Scientist: The target is lysozyme 2 from Crassostrea virginica: SISDQCLRCICEVESGCRAIGCHWDVYSNSCGYFQIKQGYWTDCGSPGHSMESCADNYNCASGCVRSYMDHYIKYNGCADTCESYARMHNGGPNGCKSSHHHATDNYWRLVQAKGCS

The starting nanobody, numbered sequentially along its chain, is: QVQLQESGGGLVQPGGSLRLSCAASGFTFSKNNMYWVRQAPEKGLEWVSTIFPDGKIKYYKDSVKGRFTVSRDNAKNTLYLQMNSLKPEDAAQYYCAKYEYVYDEDLGRYGEIYYRGQGTQVTVSS

The two are predicted to dock like this:
Amino acid sequence: SISDQCLRCICEVESGCRAIGCHWDVYSNSCGYFQIKQGYWTDCGSPGHSMESCADNYNCASGCVRSYMDHYIKYNGCADTCESYARMHNGGPNGCKSSHHHATDNYWRLVQAKGCS
Amino acid sequence: QVQLQESGGGLVQPGGSLRLSCAASGFTFSKNNMYWVRQAPEKGLEWVSTIFPDGKIKYYKDSVKGRFTVSRDNAKNTLYLQMNSLKPEDAAQYYCAKYEYVYDEDLGRYGEIYYRGQGTQVTVSS
């Protein structure tokens, strides 16, 4: 499972760990503490009243991220590490695979700079 | 190409039942989460239900819990929604849907591509 420490590092990279609302990027809005998108929210079980309100509530958003990671780590073959989870957050369910490392390396380094390993 | 085709809608009285089906092709159905969404006139799309690949993890919008059951048959590439105790507020165009994750190298971040079918109409009237 993704650790609380790793969640906070990702949160810091995405938003400075703040409820920053939604910004349009890469075909849709990314919202809140973890800058999650609608499909991601649906994949984590659609908690709360809406994606937007859940994303701006730390407990809801972090629970969503944890559920998304728990689901996809079963199937993608990646190690249960913060590196894997950071790469999955940035690059999607397969972002942690070695074939995708070139694309997700920069994001992982940003997460490491927040104190995670 | 991803293709989703809904069927099974119709007119029912309040309290009635309908079973919706969604035939899927053009992707590995058994490895994908599937969704039901609905849209009533002059309203946005509303998420109704999610089902995970093994058919065991299921989520429902609160207002349909206990009345709707999502299921899937991975051998037939088919998604179902059993709707019981239908209410007038359930009347809508119902769509099956999926998201596909893609990576955008220019923006350095994943994106989501949304797919849905043409929909099937559910009408609830006395």
């Amino acid at each position: 499972s993704i650790s609380d420490q790793c969640l906070r590092c990702i949160c810091e990279v995405e938003s400075g760990c703040r409820a920053i609302g939604c910004h349009w990027d890469v075909y849709s809005n990314s919202c809140g503490y973890f800058q999650i998108k609608q499909g991601y929210w649906t994949d984590c079980g659609s908690p709360g009243h809406s994606m937007e309100s859940c994303a701006d509530n730390y407990n809801c958003a972090s629970g969503c991220v944890r559920s998304y990671m728990d689901h996809y780590i079963k199937y993608n073959g990646c190690a249960d590490t913060c590196e894997s989870y950071a790469r999955m957050h940035n690059g999607g369910p397969n972002g942690c695979k070695s074939s995708h490392h070139h694309a997700t390396d920069n994001y992982w380094r940003l997460v490491q700079a927040k104190g995670c390993s | 190409q991803v293709q989703l085709q809904e069927s099974g809608g119709g007119l029912v009285q309040p309290g009635g039942s309908l079973r919706l089906s969604c035939a899927a092709s053009g992707f590995t159905f058994s490895k994908n989460n599937m969704y039901w969404v609905r849209q009533a006139p002059e309203k946005g799309l509303e998420w109704v239900s999610t089902i995970f690949p093994d058919g065991k993890i299921k989520y429902y919008k609160d207002s349909v819990k206990g009345r709707f059951t999502v299921s899937r048959d991975n051998a037939k590439n088919t998604l179902y929604l059993q709707m019981n105790s239908l209410k007038p507020e359930d009347a809508a165009q119902y769509y099956c849907a999926k998201y596909e994750y893609v990576y955008d190298e220019d923006l350095g971040r994943y994106g989501e591509i949304y797919y849905r079918g043409q929909g099937t109409q559910v009408t609830v009237s006395s």

All structures and rankings here come from predictions, with no affinity measured.

What does Phe52Leu/Leu107Gly/Arg109His do, with one mutation in the binder's CDR2 and two in CDR3?

Colleague: It ranks far worse than the start. Originally, Phe52 rests against target His71, Leu107 and Arg109 touch target Val26, and Arg109 forms salt bridges with target Glu14 and Asp25. The variant has no reliable predicted placement, so its contacts are unknown, and no single mutation can be blamed.

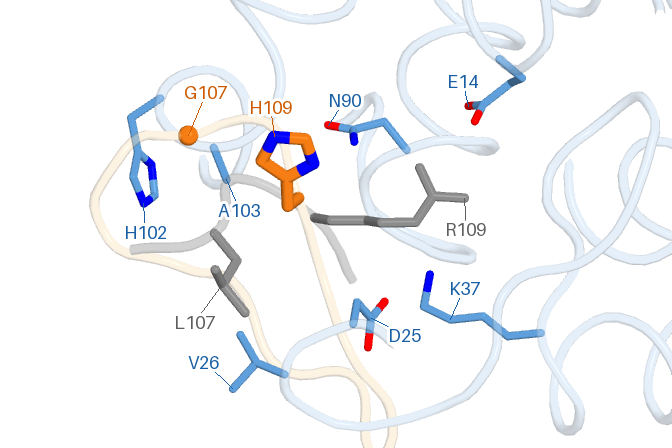
Arg109His and Leu107Gly near target Glu14, Asp25 and Val26, with old side chains gray, new ones orange and target residues blue. Each close-up shows one of several predicted models, with close polar atoms joined by dashes; the text goes by what most predictions agree on, which may be fewer bonds.

Scientist: What about Tyr103Met/Arg109Leu, both in CDR3?

Colleague: This also ranks far worse than the start. Binder Tyr103 normally lies against target Gly91 and Ala103 and hydrogen bonds to the latter's backbone. The mutations remove both that aromatic side chain and Arg109's charge. Either loss might matter, but the modelled complex is too uncertain to say.

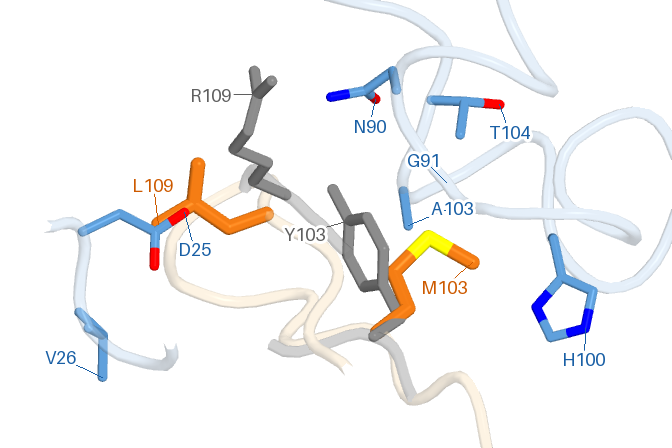
Arg109Leu and Tyr103Met with target Asp25, Val26, Gly91 and Ala103.

Scientist: How does Ile57Lys in CDR2 fare?

Colleague: It ranks better and becomes the best design so far. Isoleucine has no consistent target contact, and lysine only grazes target His71. Elsewhere, binder Trp47, Phe52 and Tyr59 gain contacts with target Thr42, Asp43 and Cys44, respectively, while binder Tyr101 leaves target Tyr68. The benefit may come from this resettling, since the lysine's own contact explains little.

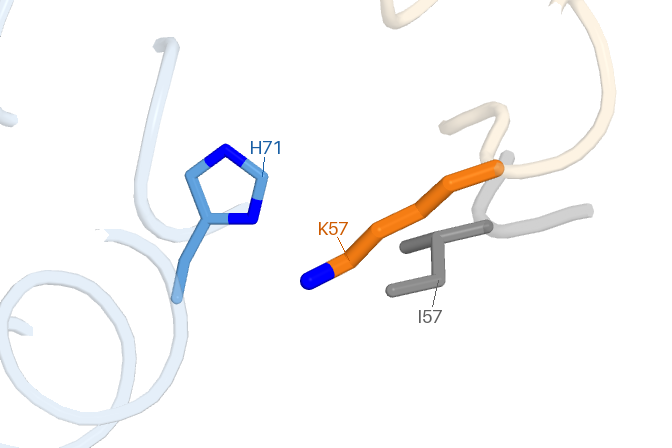
Ile57Lys beside target His71.

Scientist: Keeping Lys57, what happens with Tyr35His/Thr50His/Tyr101Phe, one mutation in each CDR?

Colleague: The variant ranks far worse than the best design so far. Binder Tyr35 and Tyr101 each hydrogen bond to target Asp43, and neither replacement keeps that bond, although Phe101 touches the aspartate. Binder His50 adds a hydrogen bond to the backbone of target Thr42. Taking two donors from a carboxylate plausibly outweighs that addition, but the three effects are not separated.

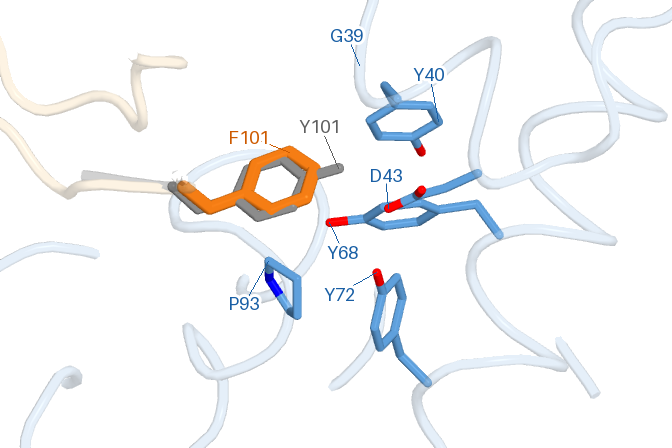
Tyr101Phe with target Asp43, Tyr68, Tyr72 and Pro93.

Scientist: And Phe52Ser alone, in CDR2?

Colleague: That ranks far worse. The phenyl ring sits against target Asp43 and His71, a surface that small, polar serine probably cannot cover. No dependable binding arrangement emerges for the variant, but this single mutation suggests that the ring is an important support.

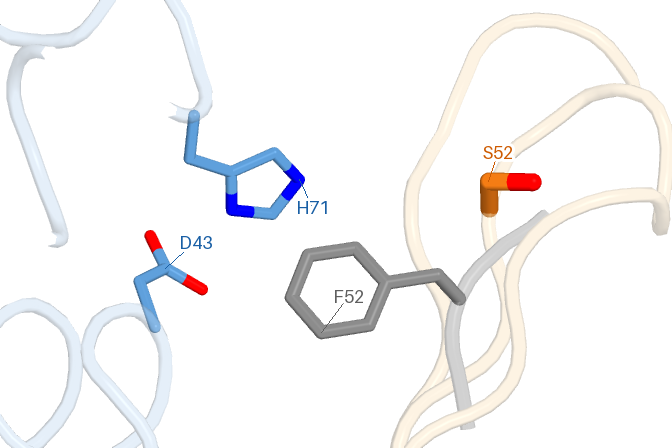
Phe52Ser beside target Asp43 and His71.

Scientist: What does Arg109Asn in CDR3 do by itself?

Colleague: It ranks about the same, so arginine stays. Asparagine replaces the salt bridges to target Glu14 and Asp25 with a hydrogen bond to Asp25, and gives up contacts with target Val26 and Gln35. It also removes a positive charge close to target Lys37, which may offset those losses. The salt bridges appear dispensable here.

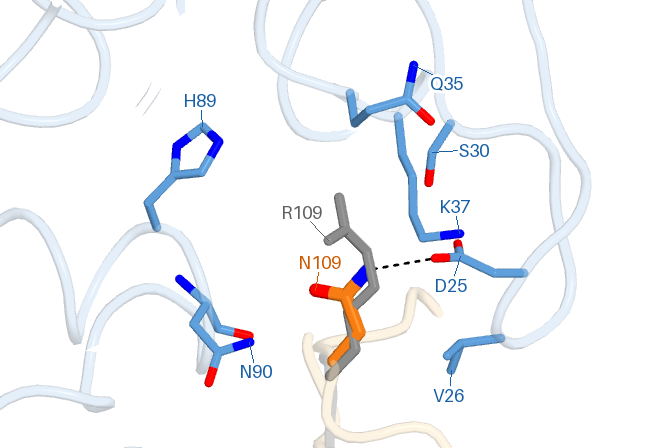
Arg109Asn with target Asp25, Val26, Gln35 and Lys37.

Scientist: Where does Tyr59His in CDR2 land?

Colleague: It ranks worse than the best design so far. Tyrosine spans target Cys44 and Gly45, whereas histidine reaches only Gly45. The smaller ring probably covers this end of the target helix less well.

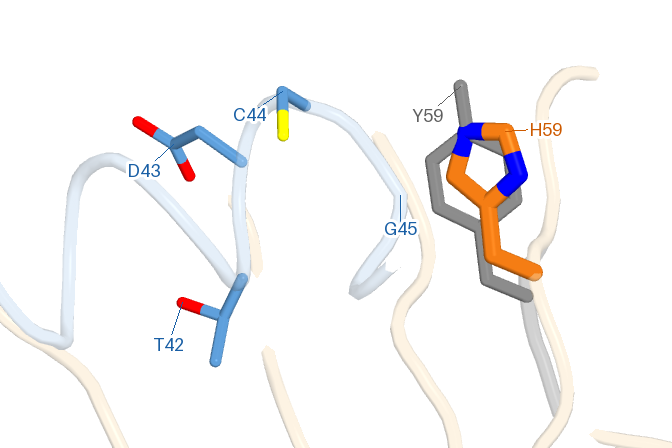
Tyr59His near target Cys44 and Gly45.

Scientist: What about Pro53Phe/Tyr101Arg/Tyr103Phe, across CDR2 and CDR3?

Colleague: This ranks better, and all three mutations carry forward. Phe53 meets target Tyr75, where proline had no lasting contact. Arg101 gives up tyrosine's contacts with target Asp43 and Pro93, instead hydrogen bonding to the backbone of target Asn90 and lying along Gly91 and Gly92. Phe103 still touches target Ala103 but loses tyrosine's hydrogen bonds, and binder Phe52 gains target Tyr72. Added aromatic packing and a long donor suited to backbone carbonyls could both help, though the credit belongs to the combination.

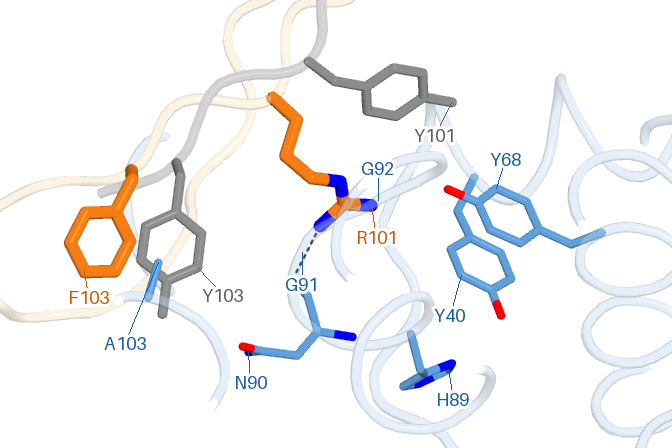
Tyr101Arg and Tyr103Phe with target Asn90, Gly91, Gly92 and Ala103.

Scientist: On that background, how does Asp104Trp/Glu112Trp in CDR3 do?

Colleague: It ranks far worse. Binder Asp104 hydrogen bonds to target Tyr27, while Glu112 lies against target Lys37 and bonds to the backbone of Gln38 and Gly39. Tryptophan is bulky and cannot accept hydrogen bonds as a carboxylate does. That may explain the drop, but the prediction gives no trustworthy picture of the new contacts.

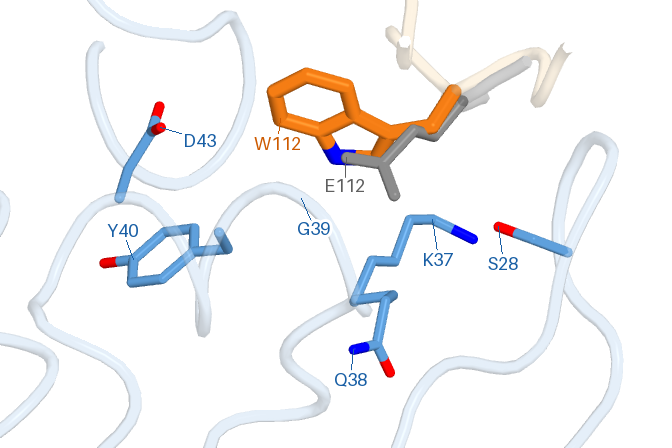
Glu112Trp near target Lys37, Gln38 and Gly39.

Scientist: And Asp54Phe/Arg109Leu, in CDR2 and CDR3?

Colleague: The ranking is essentially unchanged, and neither mutation is kept. Asp54 only brushes target Tyr75, whereas Phe54 nestles against target His71, Tyr72 and Tyr75. Leu109 keeps the contact with target Val26 but loses the salt bridge to Asp25. A gain and a loss may cancel, or both may matter little.

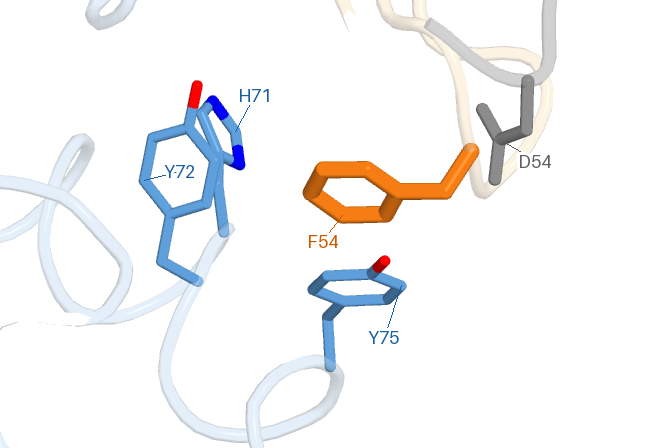
Asp54Phe with target His71, Tyr72 and Tyr75.

Scientist: What comes of Lys57Ile/Phe103Tyr, which restores two starting residues?

Colleague: It ranks slightly better, making it the best design so far. Binder position 57 touches target His71 with either side chain, and position 103 likewise keeps target Ala103. The differences lie nearby: binder Asp54 gains a hydrogen bond to target Tyr75, and binder Tyr59 now touches and hydrogen bonds to target His71. These may account for the small gain. Lys57 helped earlier but seems unnecessary in this setting.

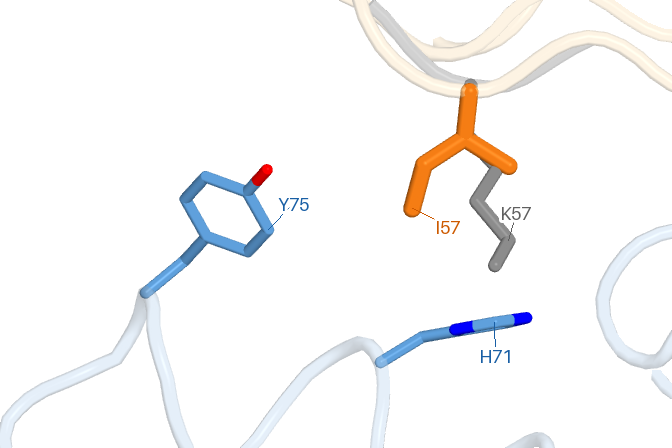
Lys57Ile near target His71 and Tyr75.

Scientist: From there, what does Tyr110Arg/Gly111Ala do in CDR3?

Colleague: The pair ranks far worse. Tyr110 covers target Asn90, Gly91 and Ala103. Arginine instead touches target His89 and Asn90 and forms a salt bridge with Glu14, while Ala111 presses against target Val26 and Tyr27. Binder Arg101 swaps its bond to target Asn90 for bonds to Gly39 and Asp43. Losing the ring or glycine's flexibility may disturb the loop more than the new contacts can repay.

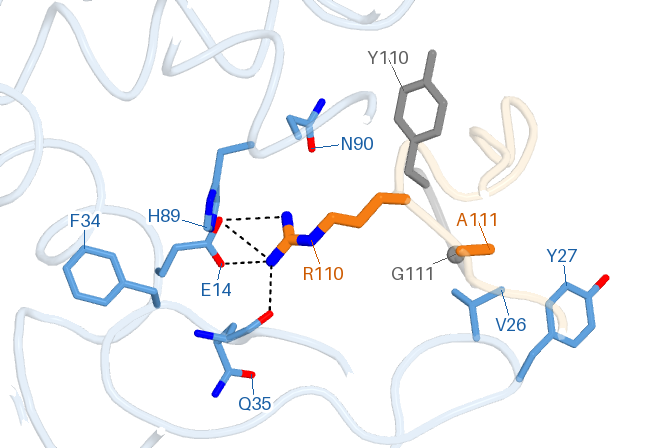
Tyr110Arg and Gly111Ala with target Glu14, Val26, Tyr27 and Asn90.

Scientist: How about Asn33Asp in CDR1?

Colleague: That variant ranks far worse. Asn33 hydrogen bonds to target Asp43 and Tyr72. Aspartate is nearly the same shape, but lacks the amide donor and would put a negative charge beside Asp43. Repulsion is a reasonable inference, although the variant cannot be placed on the target with confidence.

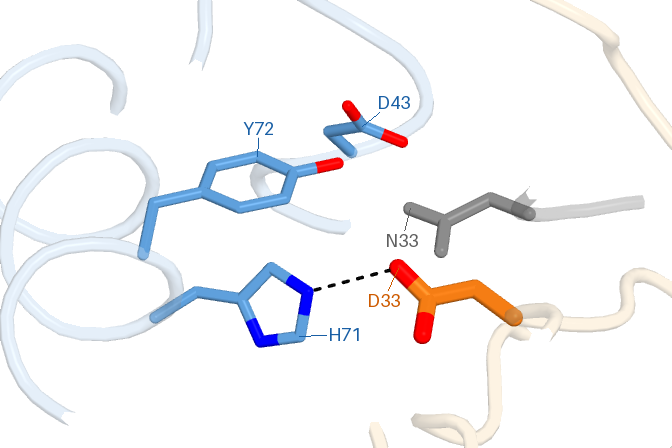
Asn33Asp beside target Asp43, His71 and Tyr72.

Scientist: What is the effect of Tyr99Asn in CDR3?

Colleague: It ranks far worse than the best design so far. Tyrosine lies across target Gln38 and Gly39, while the shorter asparagine retains only Gly39. Binder Glu112 also loses backbone bonds to target Val26 and Gln38, while gaining one to Tyr40. The ring may both cover the helix and help position its CDR3 neighbours.

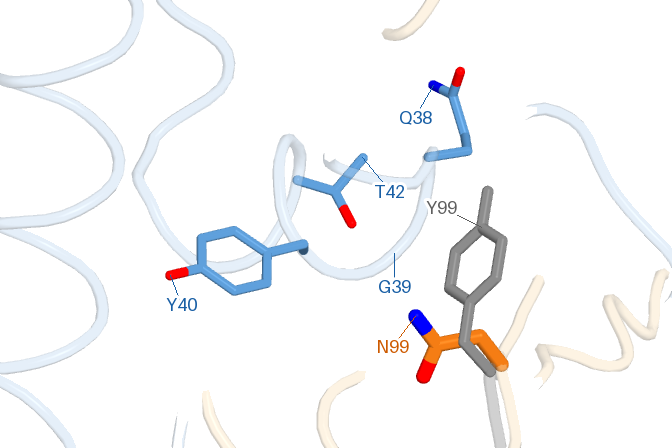
Tyr99Asn near target Gln38, Gly39 and Tyr40.

Scientist: And Arg101Leu/Tyr110Asn/Glu112Trp, all in CDR3?

Colleague: Together they rank far worse. Leu101 keeps target Gly91 but loses the hydrogen bond to Asn90. Asn110 hydrogen bonds to target Asn90 and Ala103, yet covers less surface than tyrosine. Trp112 rests on target Lys37, Gly39 and Tyr40 without glutamate's hydrogen bonds. The new contacts apparently fail to replace the old, though each mutation's share is unclear.

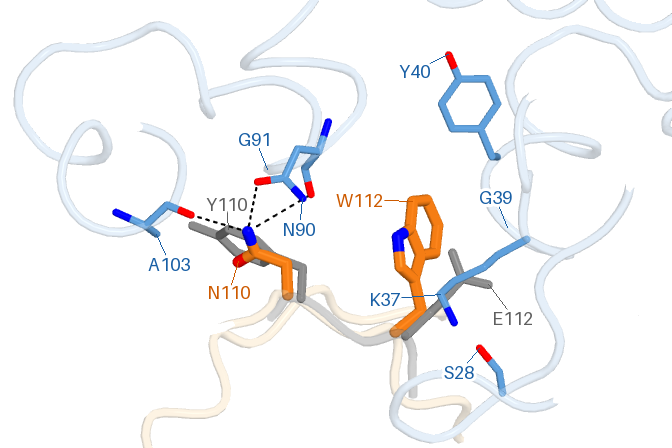
Glu112Trp and Tyr110Asn with target Lys37, Gly39, Asn90 and Ala103.

Scientist: Which design is best overall?

Colleague: The one produced by Lys57Ile/Phe103Tyr. It ranks far better than the start, differs from it only by Pro53Phe/Tyr101Arg, and has a confidently predicted interface. Its sequence is: QVQLQESGGGLVQPGGSLRLSCAASGFTFSKNNMYWVRQAPEKGLEWVSTIFFDGKIKYYKDSVKGRFTVSRDNAKNTLYLQMNSLKPEDAAQYYCAKYERVYDEDLGRYGEIYYRGQGTQVTVSS

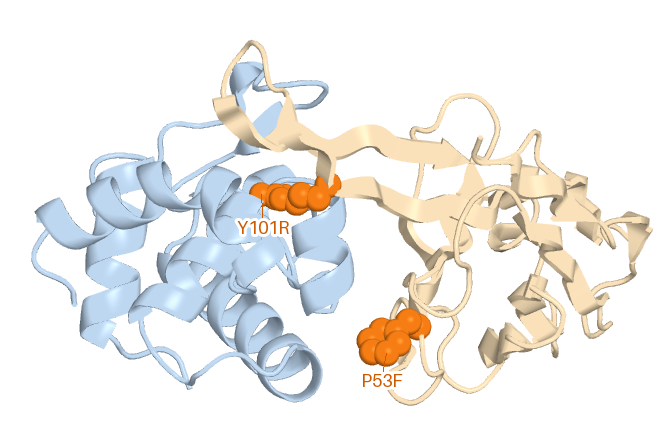
The final complex, with the target pale blue, the binder pale orange and the Pro53Phe/Tyr101Arg side chains as orange spheres.

Scientist: What does this target want from a binder?

Colleague: The predictions favor hydrogen bond donors around target Asp43 and aromatic rings against the nearby helices. Single mutations give the clearest support for binder Asn33 as a neutral donor, Phe52 against target Asp43 and His71, Tyr99 over target Gln38 and Gly39, and, less strongly, Tyr59 over target Cys44 and Gly45.

They also favor the pairing of binder Phe53, against target Tyr75, with Arg101, reaching the backbone of target Asn90. Combined mutations suggest keeping binder Tyr35 as another donor, the Tyr110 ring with flexible Gly111, and Glu112 as an acceptor for the target's backbone. Binder position 109 is more tolerant and need not be charged.

The changes to avoid are a negative charge beside target Asp43, smaller replacements for the supporting rings, and probably tryptophan in place of the CDR3 acids. Extra contacts alone do not ensure a better ranking.